Interviewer: What surface does the binder cover on this target, a bacterial DUF718 domain-containing protein?

The target sequence is MEKFANCVRCCVKEGCEEKYLEMVNSWGMAEGQERAYTVKTGDREYIFFGVWSSEESLINARSEMIGNLDSIRDLLEELSDDLGVTEPRSGFIKSSINP

The starting minibinder, 94 residues long, is MTKEEVALLIIKAEKAGLGGDFSIYPGYSPEKLEKEDISKSNKKELKQARQILKEGLLKIYKESYKNKLKHYKNKNSLAYKLLKKIYEEIKKVL

Co-folded model of the target and the binder:
Amino acid sequence: MEKFANCVRCCVKEGCEEKYLEMVNSWGMAEGQERAYTVKTGDREYIFFGVWSSEESLINARSEMIGNLDSIRDLLEELSDDLGVTEPRSGFIKSSINP
Amino acid sequence: MTKEEVALLIIKAEKAGLGGDFSIYPGYSPEKLEKEDISKSNKKELKQARQILKEGLLKIYKESYKNKLKHYKNKNSLAYKLLKKIYEEIKKVL
């Protein structure tokens, strides 16, 4: 079964980064979630990156993922005038290089 | 619309990058969502829609869409209009 990744780009409101990381670090791992990273990519800019055993395992975690993101929505800044507070992407992992 | 059709709209929005802070599929495109025809949904989309119904997730989506819409500053954008339309359809079937 091909592994699946999801990532979510967001911008955290000024003064909210500590609370944002506290909330994200408090989340448990969903069934089938193998890895979860929160990457700082710039000033108040973050990408969440999750690795899942399969696309189905991510789909089965739908309610948990929605609840987690809903819990932090008020800490996030709108990404543009036409976007909400998150920009998600997902897809199959087609290449994996490990030590 | 039926509950299944509303669940299919939610799936299409997720595939267009609008439906979820949690998106299963690539890229942001409100224009792609606007052009979707739920009567031509594939087997994978139907399976997911039925799973949403089986798990009782429409009530969760109702609250999630309400919260999402509050965080849009531009209420004239295509993205906002499409999401608001889906939210109203969720309310109608619940």

Designer: It covers a helical stretch of the target from E55 to D74, a loop from E78 to T86, and part of a strand around P88 and S90. Hydrophobic side chains lie there among acidic ones and the arginines R62 and R73. Every structure and outcome we discuss is computed, with no binding measurement behind it.

Interviewer: Is the binder variant G20S/D21H an improvement over the starting design?

Designer: Yes, it is a predicted improvement and becomes the current lead. In the binder's loop, D21 forms a salt bridge with target R73 and a hydrogen bond to T86, but sits near the like-charged D70. H21 instead rests against target M65, I66 and L69, while position 20 only grazes the target before and after. Less repulsion and better packing may explain the gain, though neither replacement is tested alone.

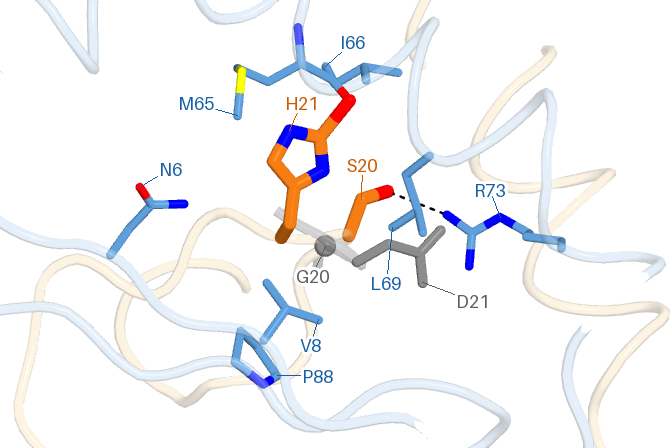
G20S/D21H near target M65, I66, L69 and R73, with old side chains gray, new ones orange and target residues blue. These views use one predicted model apiece and draw its polar contacts as dashes; the text follows the consensus of the predictions, so the two can differ.

Interviewer: Would I52Q disrupt binding?

Designer: Yes, predicted binding suffers badly. Both side chains reach from binder helix 3 to lie against target R62, but the variant loses hydrogen bonds elsewhere, from binder I24 to target S90 and binder Y28 to target D82. A branched hydrophobe may seat the binder better than a flexible amide.

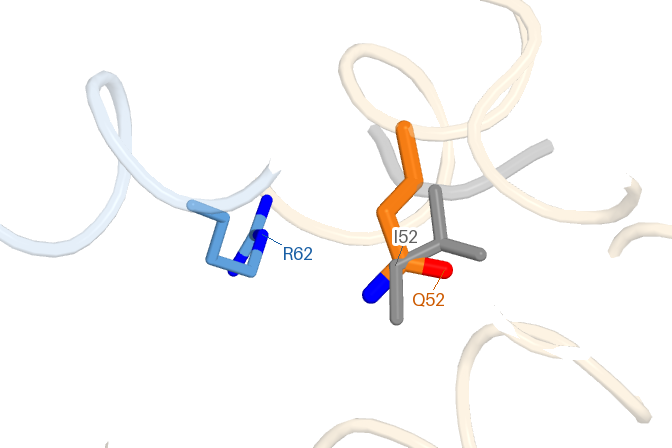
I52Q beside target R62.

Interviewer: What does K68W do to complex formation?

Designer: It is predicted to be disfavoured. Tryptophan in binder helix 4 keeps the contact with target R73 and removes a like-charge pairing. However, binder H21 loses target I66, and binder Y72 loses its hydrogen bond to target D82. The bulky ring may shift the surrounding interface.

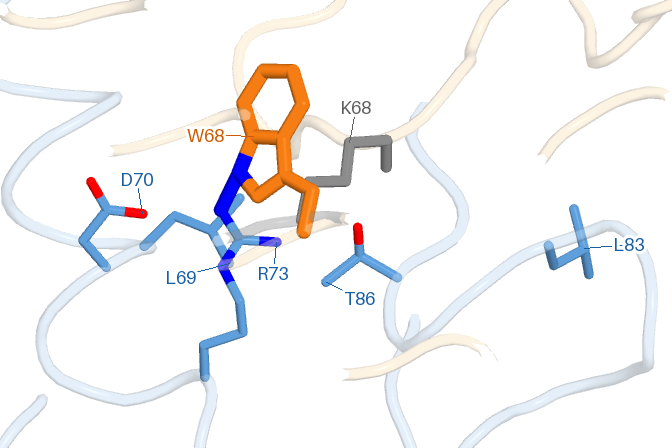
K68W among target D70, R73, L83 and T86.

Interviewer: Does K70Y/S77K show enhanced affinity over the current lead?

Designer: No, expected affinity is greatly diminished. Binder K70, in helix 4, only brushes target D74, while loop residue S77 rests on target D81. The variant cannot be placed reliably on the target, so there are no new contacts to show which replacement is responsible.

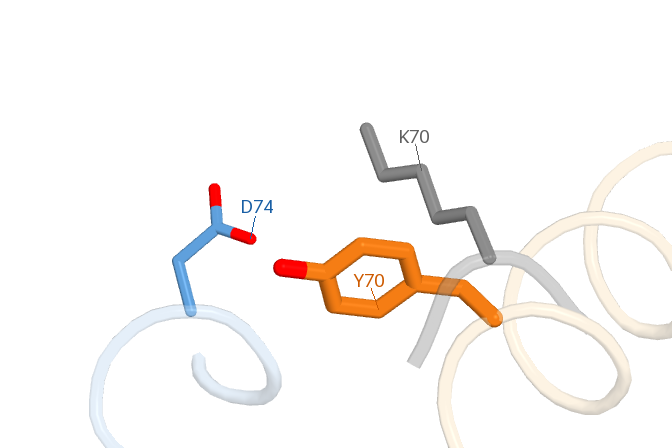
K70Y near target D74, with the variant laid onto the earlier design's pose.

Interviewer: Is S20A an improvement?

Designer: No, it is a large predicted step backward. Binder S20 skims target L69 and R73. With alanine, its backbone hydrogen-bonds to R73, but binder I24 loses its backbone bond to target S90. The serine may help shape this loop despite making little contact itself.

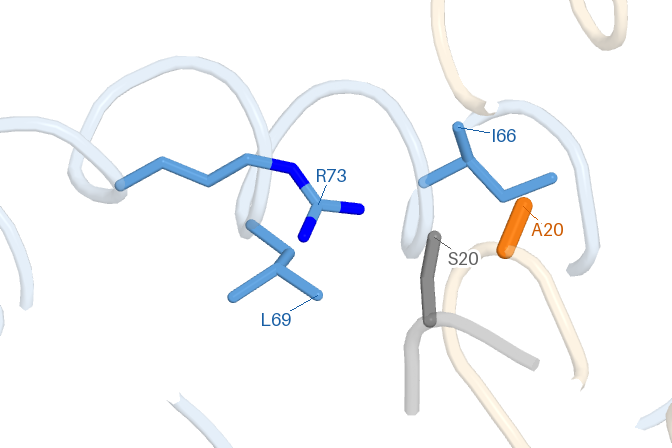
S20A near target I66, L69 and R73.

Interviewer: Would K68R disrupt binding?

Designer: No, it enhances predicted binding and is carried forward. Like lysine, arginine lies against target R73 despite their shared charge, so the contacts don't explain the gain. Flat guanidinium groups can stack, which might suit this spot better than lysine's amine or tryptophan's bulk.

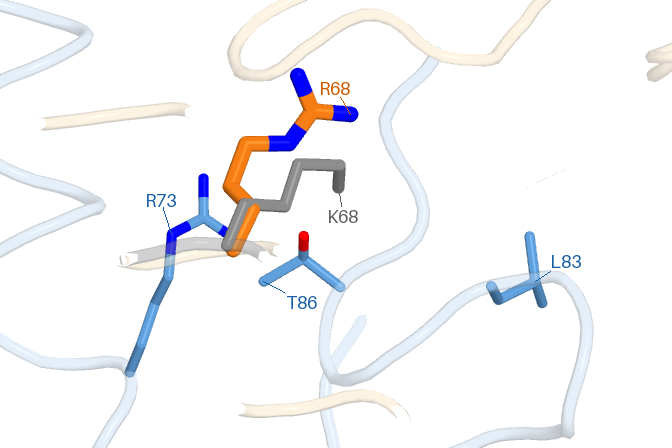
K68R beside target R73, L83 and T86.

Interviewer: Predict the effect of F22I/S77R on complex formation.

Designer: It is computed to be strongly disfavoured. In the current lead, loop residue F22 sits against target L58, and binder S77 lightly touches target D81 and D82. No dependable binding arrangement emerges for the variant, so either the reshaped hydrophobe or the long arginine could be at fault.

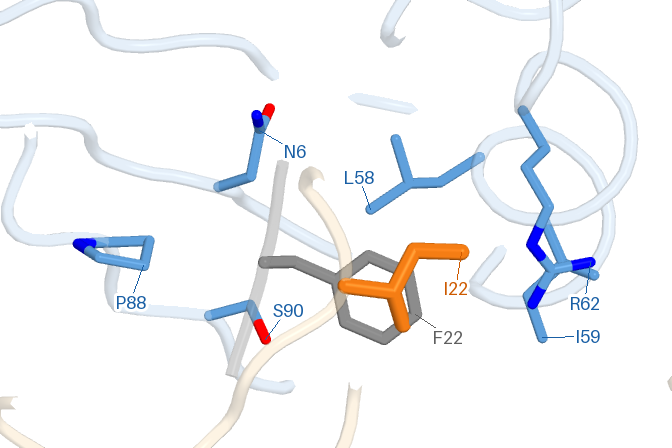
F22I near target L58, I59, R62 and P88.

Interviewer: Does E55L in the binder enhance affinity?

Designer: No, modelled affinity is diminished. Neither glutamate nor leucine at this helix 3 position keeps a steady contact with the target, so the interface offers no explanation. An effect on the binder's own fold is possible.

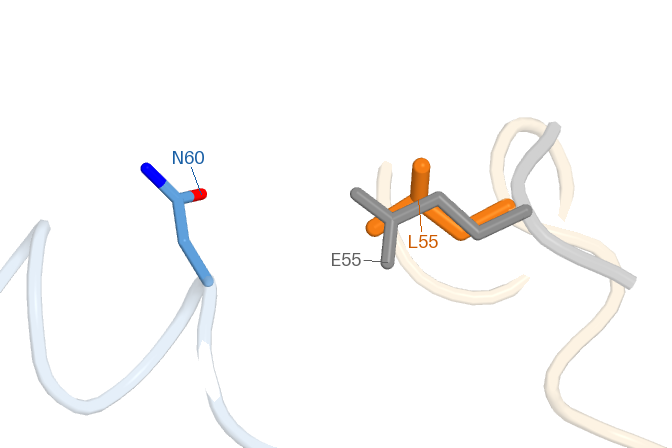
Binder replacement E55L, shown with target N60.

Interviewer: Does F22A/N67W improve on the current lead?

Designer: No, it is predicted to be far worse. Alanine removes the ring that meets target L58, while tryptophan replaces a helix 4 asparagine that touches and hydrogen-bonds to target R73. Either could be costly, but the variant's placement is too uncertain to tell.

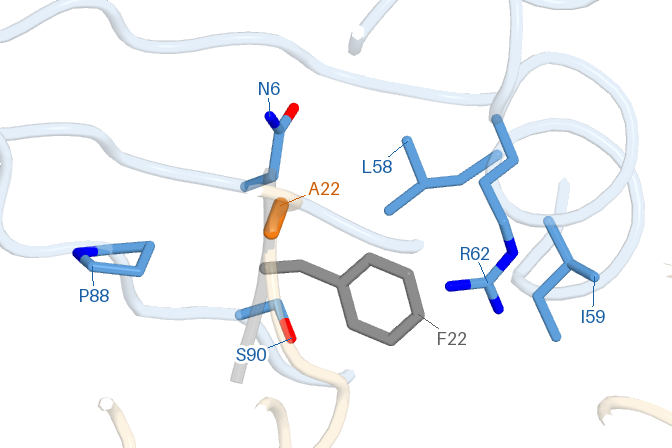
F22A near target L58, I59, R62 and P88.

Interviewer: Would R68K/S77A disrupt binding?

Designer: Yes, severely, in the prediction. Lysine still meets target R73, and alanine settles against target D81. But binder N67 loses its hydrogen bond to R73, and binder Y72 leaves target L83. Undoing K68R probably contributes, while the alanine's share is unknown.

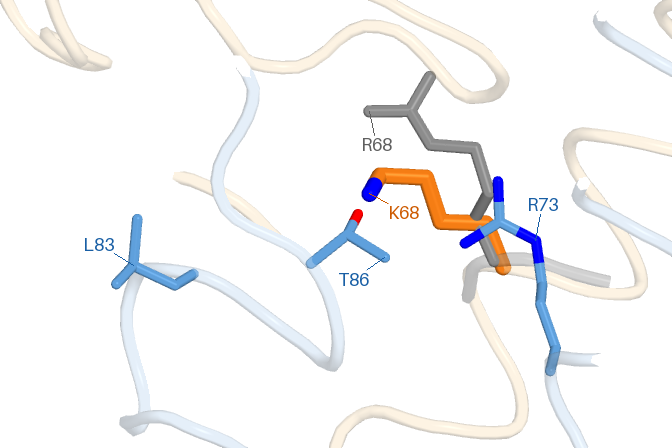
R68K beside target R73, L83 and T86.

Interviewer: How does F22M/Q48E affect complex formation?

Designer: It is predicted to be favoured, and both replacements join the current lead. Methionine keeps phenylalanine's contact with target L58. In binder helix 3, E48 still lies against target I59 and turns glutamine's hydrogen bond with R62 into a salt bridge. That charge pairing may outweigh the lost bond between binder N67 and target R73, but the credit cannot be divided between the replacements.

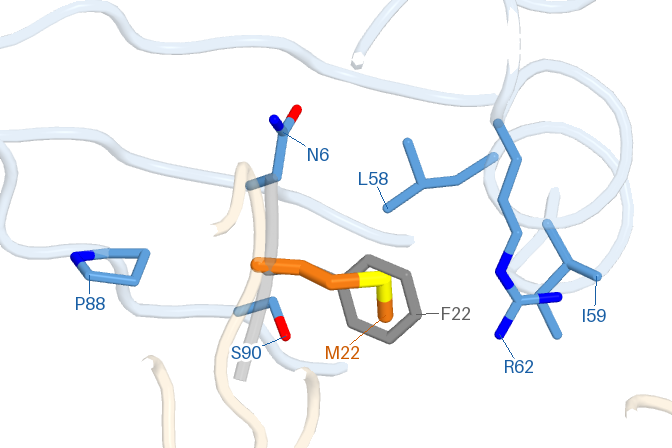
F22M near target L58, I59, R62 and P88.

Interviewer: Does M22F/S23L show enhanced affinity?

Designer: No, predicted affinity falls. Phenylalanine reaches target R62 and M65 as well as L58, and leucine meets target F4 and I59. Gone, though, are binder S23's contact with target P88 and its backbone hydrogen bonds to S90. Binder I24 gains a bond to S90, but the rearranged loop may fit the strand less well.

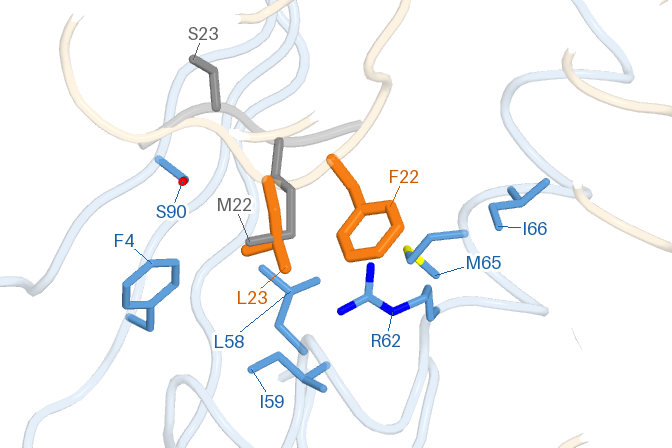
M22F/S23L among target F4, L58, I59, R62, M65 and S90.

Interviewer: Is E14Q/E48L an improvement?

Designer: No, it is a major predicted setback. Binder E14, in helix 1, and E48 both form salt bridges with target R62. Q14 makes no lasting contact, and L48 keeps only the packing against target I59. Binder Q51 switches its hydrogen bond from target N60 to R62, which seems a poor substitute for the charged partners.

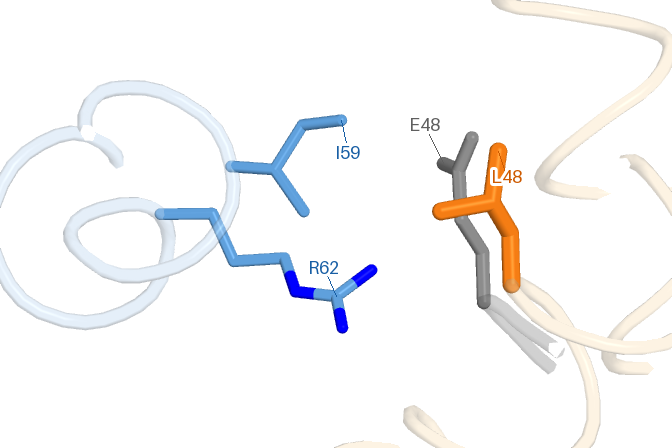
E48L beside target I59 and R62.

Interviewer: Would E14D/S77P disrupt binding?

Designer: Yes, modelled binding is heavily disrupted, with no trustworthy placement of the binder. The shorter aspartate may struggle to reach target R62 as glutamate does. Proline could also distort the loop where binder S77 grazes target D81. Both explanations are conjecture.

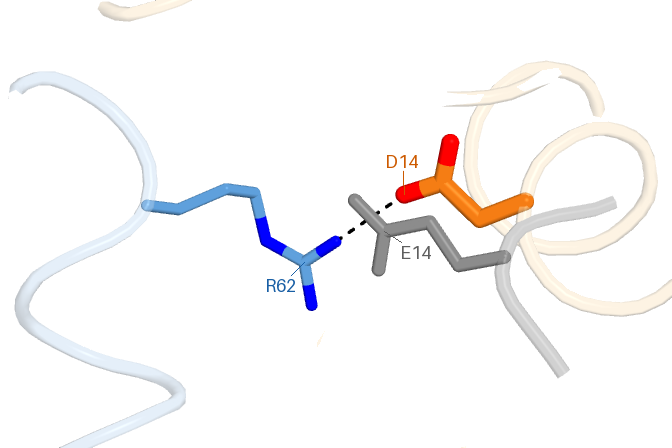
E14D beside target R62.

Interviewer: What is the forecast for complex formation with E14Q/K73R?

Designer: It is predicted to be disfavoured. The new arginine in the binder's loop keeps lysine's contacts with target E78 and adds a salt bridge to it, while binder K70 gains one with target D74. But Q14 gives up the bridge to target R62, suggesting that these new charge pairs don't make up for that one.

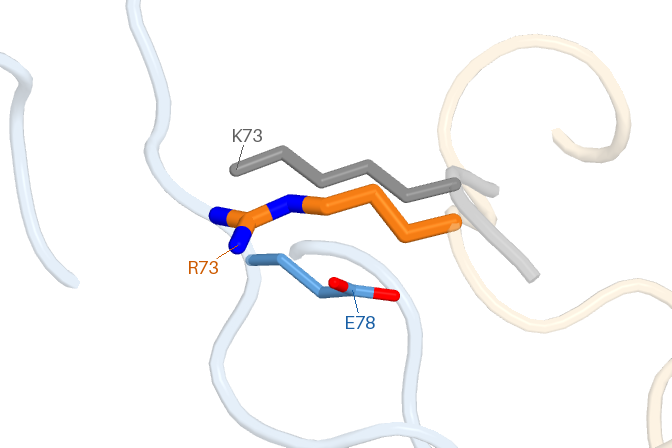
K73R beside target E78.

Interviewer: Does G19E/K44Y raise affinity over the current lead?

Designer: No, computed affinity drops. In the binder's loop, E19 keeps glycine's backbone bond to target R73, adds a salt bridge to it, and reaches target G84 and V85. In helix 3, tyrosine loses lysine's salt bridge with target E55 and finds no stable partner. That loss, or the loss of glycine's flexibility, may outweigh the additions.

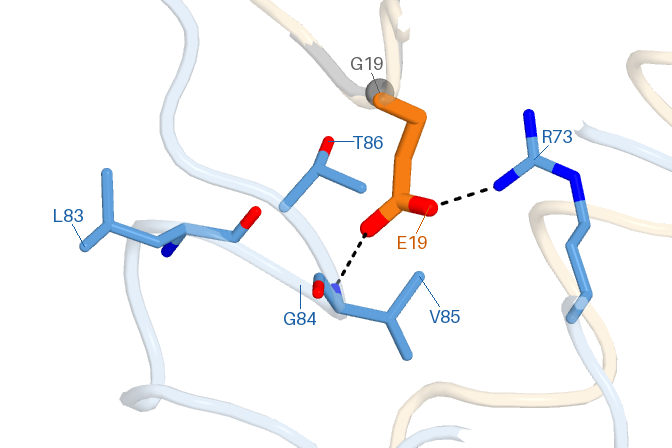
G19E near target R73, G84 and V85.

Interviewer: Is S64M an improvement?

Designer: No, it is predicted to bind far worse. S64, in binder helix 4, hydrogen-bonds to target D70. Methionine trades that bond for packing against target I66 and D70, and binder I52 loses contact with target R62. A small hydroxyl probably suits the carboxylate better than a long nonpolar chain.

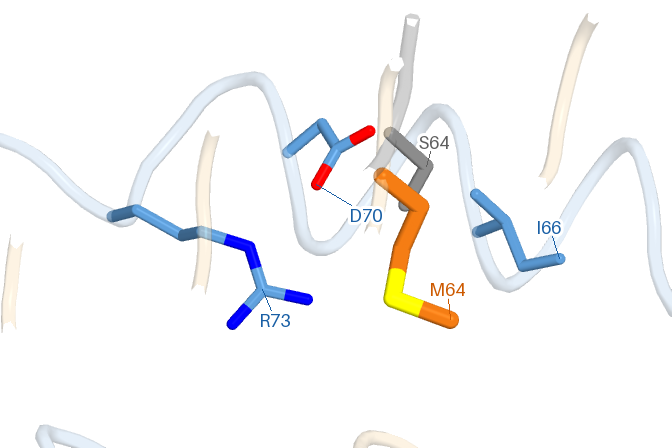
S64M near target I66, D70 and R73.

Interviewer: Would M22H/P26A disrupt binding?

Designer: Yes, predicted binding falls sharply, and the variant has no convincing position on the target. Histidine puts a polar ring where methionine meets target L58. Binder P26 has no consistent target contact but may stiffen the loop, so either replacement could matter.

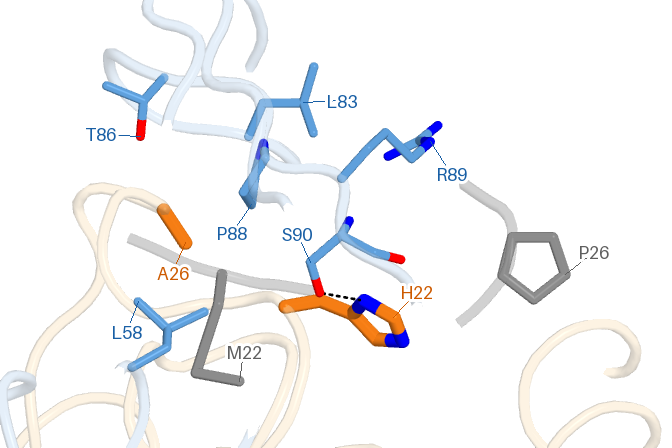
M22H/P26A near target L58, L83, P88 and S90.

Interviewer: Which design is best overall?

Designer: The one carrying G20S/D21H/F22M/Q48E/K68R. It is predicted to bind far better than the start, and its interface is modelled with confidence.

Its sequence is MTKEEVALLIIKAEKAGLGSHMSIYPGYSPEKLEKEDISKSNKKELKEARQILKEGLLKIYKESYKNRLKHYKNKNSLAYKLLKKIYEEIKKVL

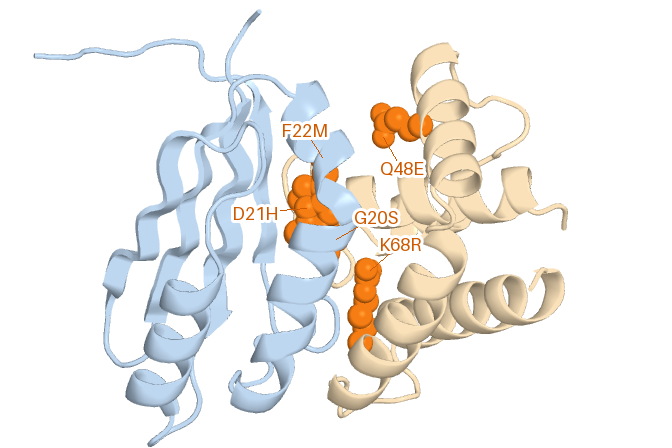
The whole final complex, with the target pale blue, the binder pale orange and side chains that differ from the start as orange spheres.

Interviewer: What does this target want from a binder?

Designer: The predictions favour surrounding target R62 with the binder's glutamates at 14 and 48 and a hydrophobic isoleucine at 52. Further along, they favour a small hydrogen-bonding serine at binder 64 for target D70, and arginine at binder 68 against target R73. Single replacements support I52, S64, R68 and the loop's S20, while the case for the glutamates rests on paired changes.

In the best design, binder H21 meets target M65, the nonpolar M22 covers target L58, and the S23 backbone pairs with target S90. Binder K44 supplies a positive partner for target E55, and binder H71 to N74 lie along the target's loop.

The predictions argue against removing R62's acidic partners, or placing glutamine at binder 52, methionine at 64, tryptophan at 68, alanine at 20 or leucine at 55. Every variant replacing binder S77 also fares much worse, though always alongside another change. Added contacts alone are a poor guide, since several variants gain them while giving up a salt bridge or hydrogen bond, and are predicted to bind less well.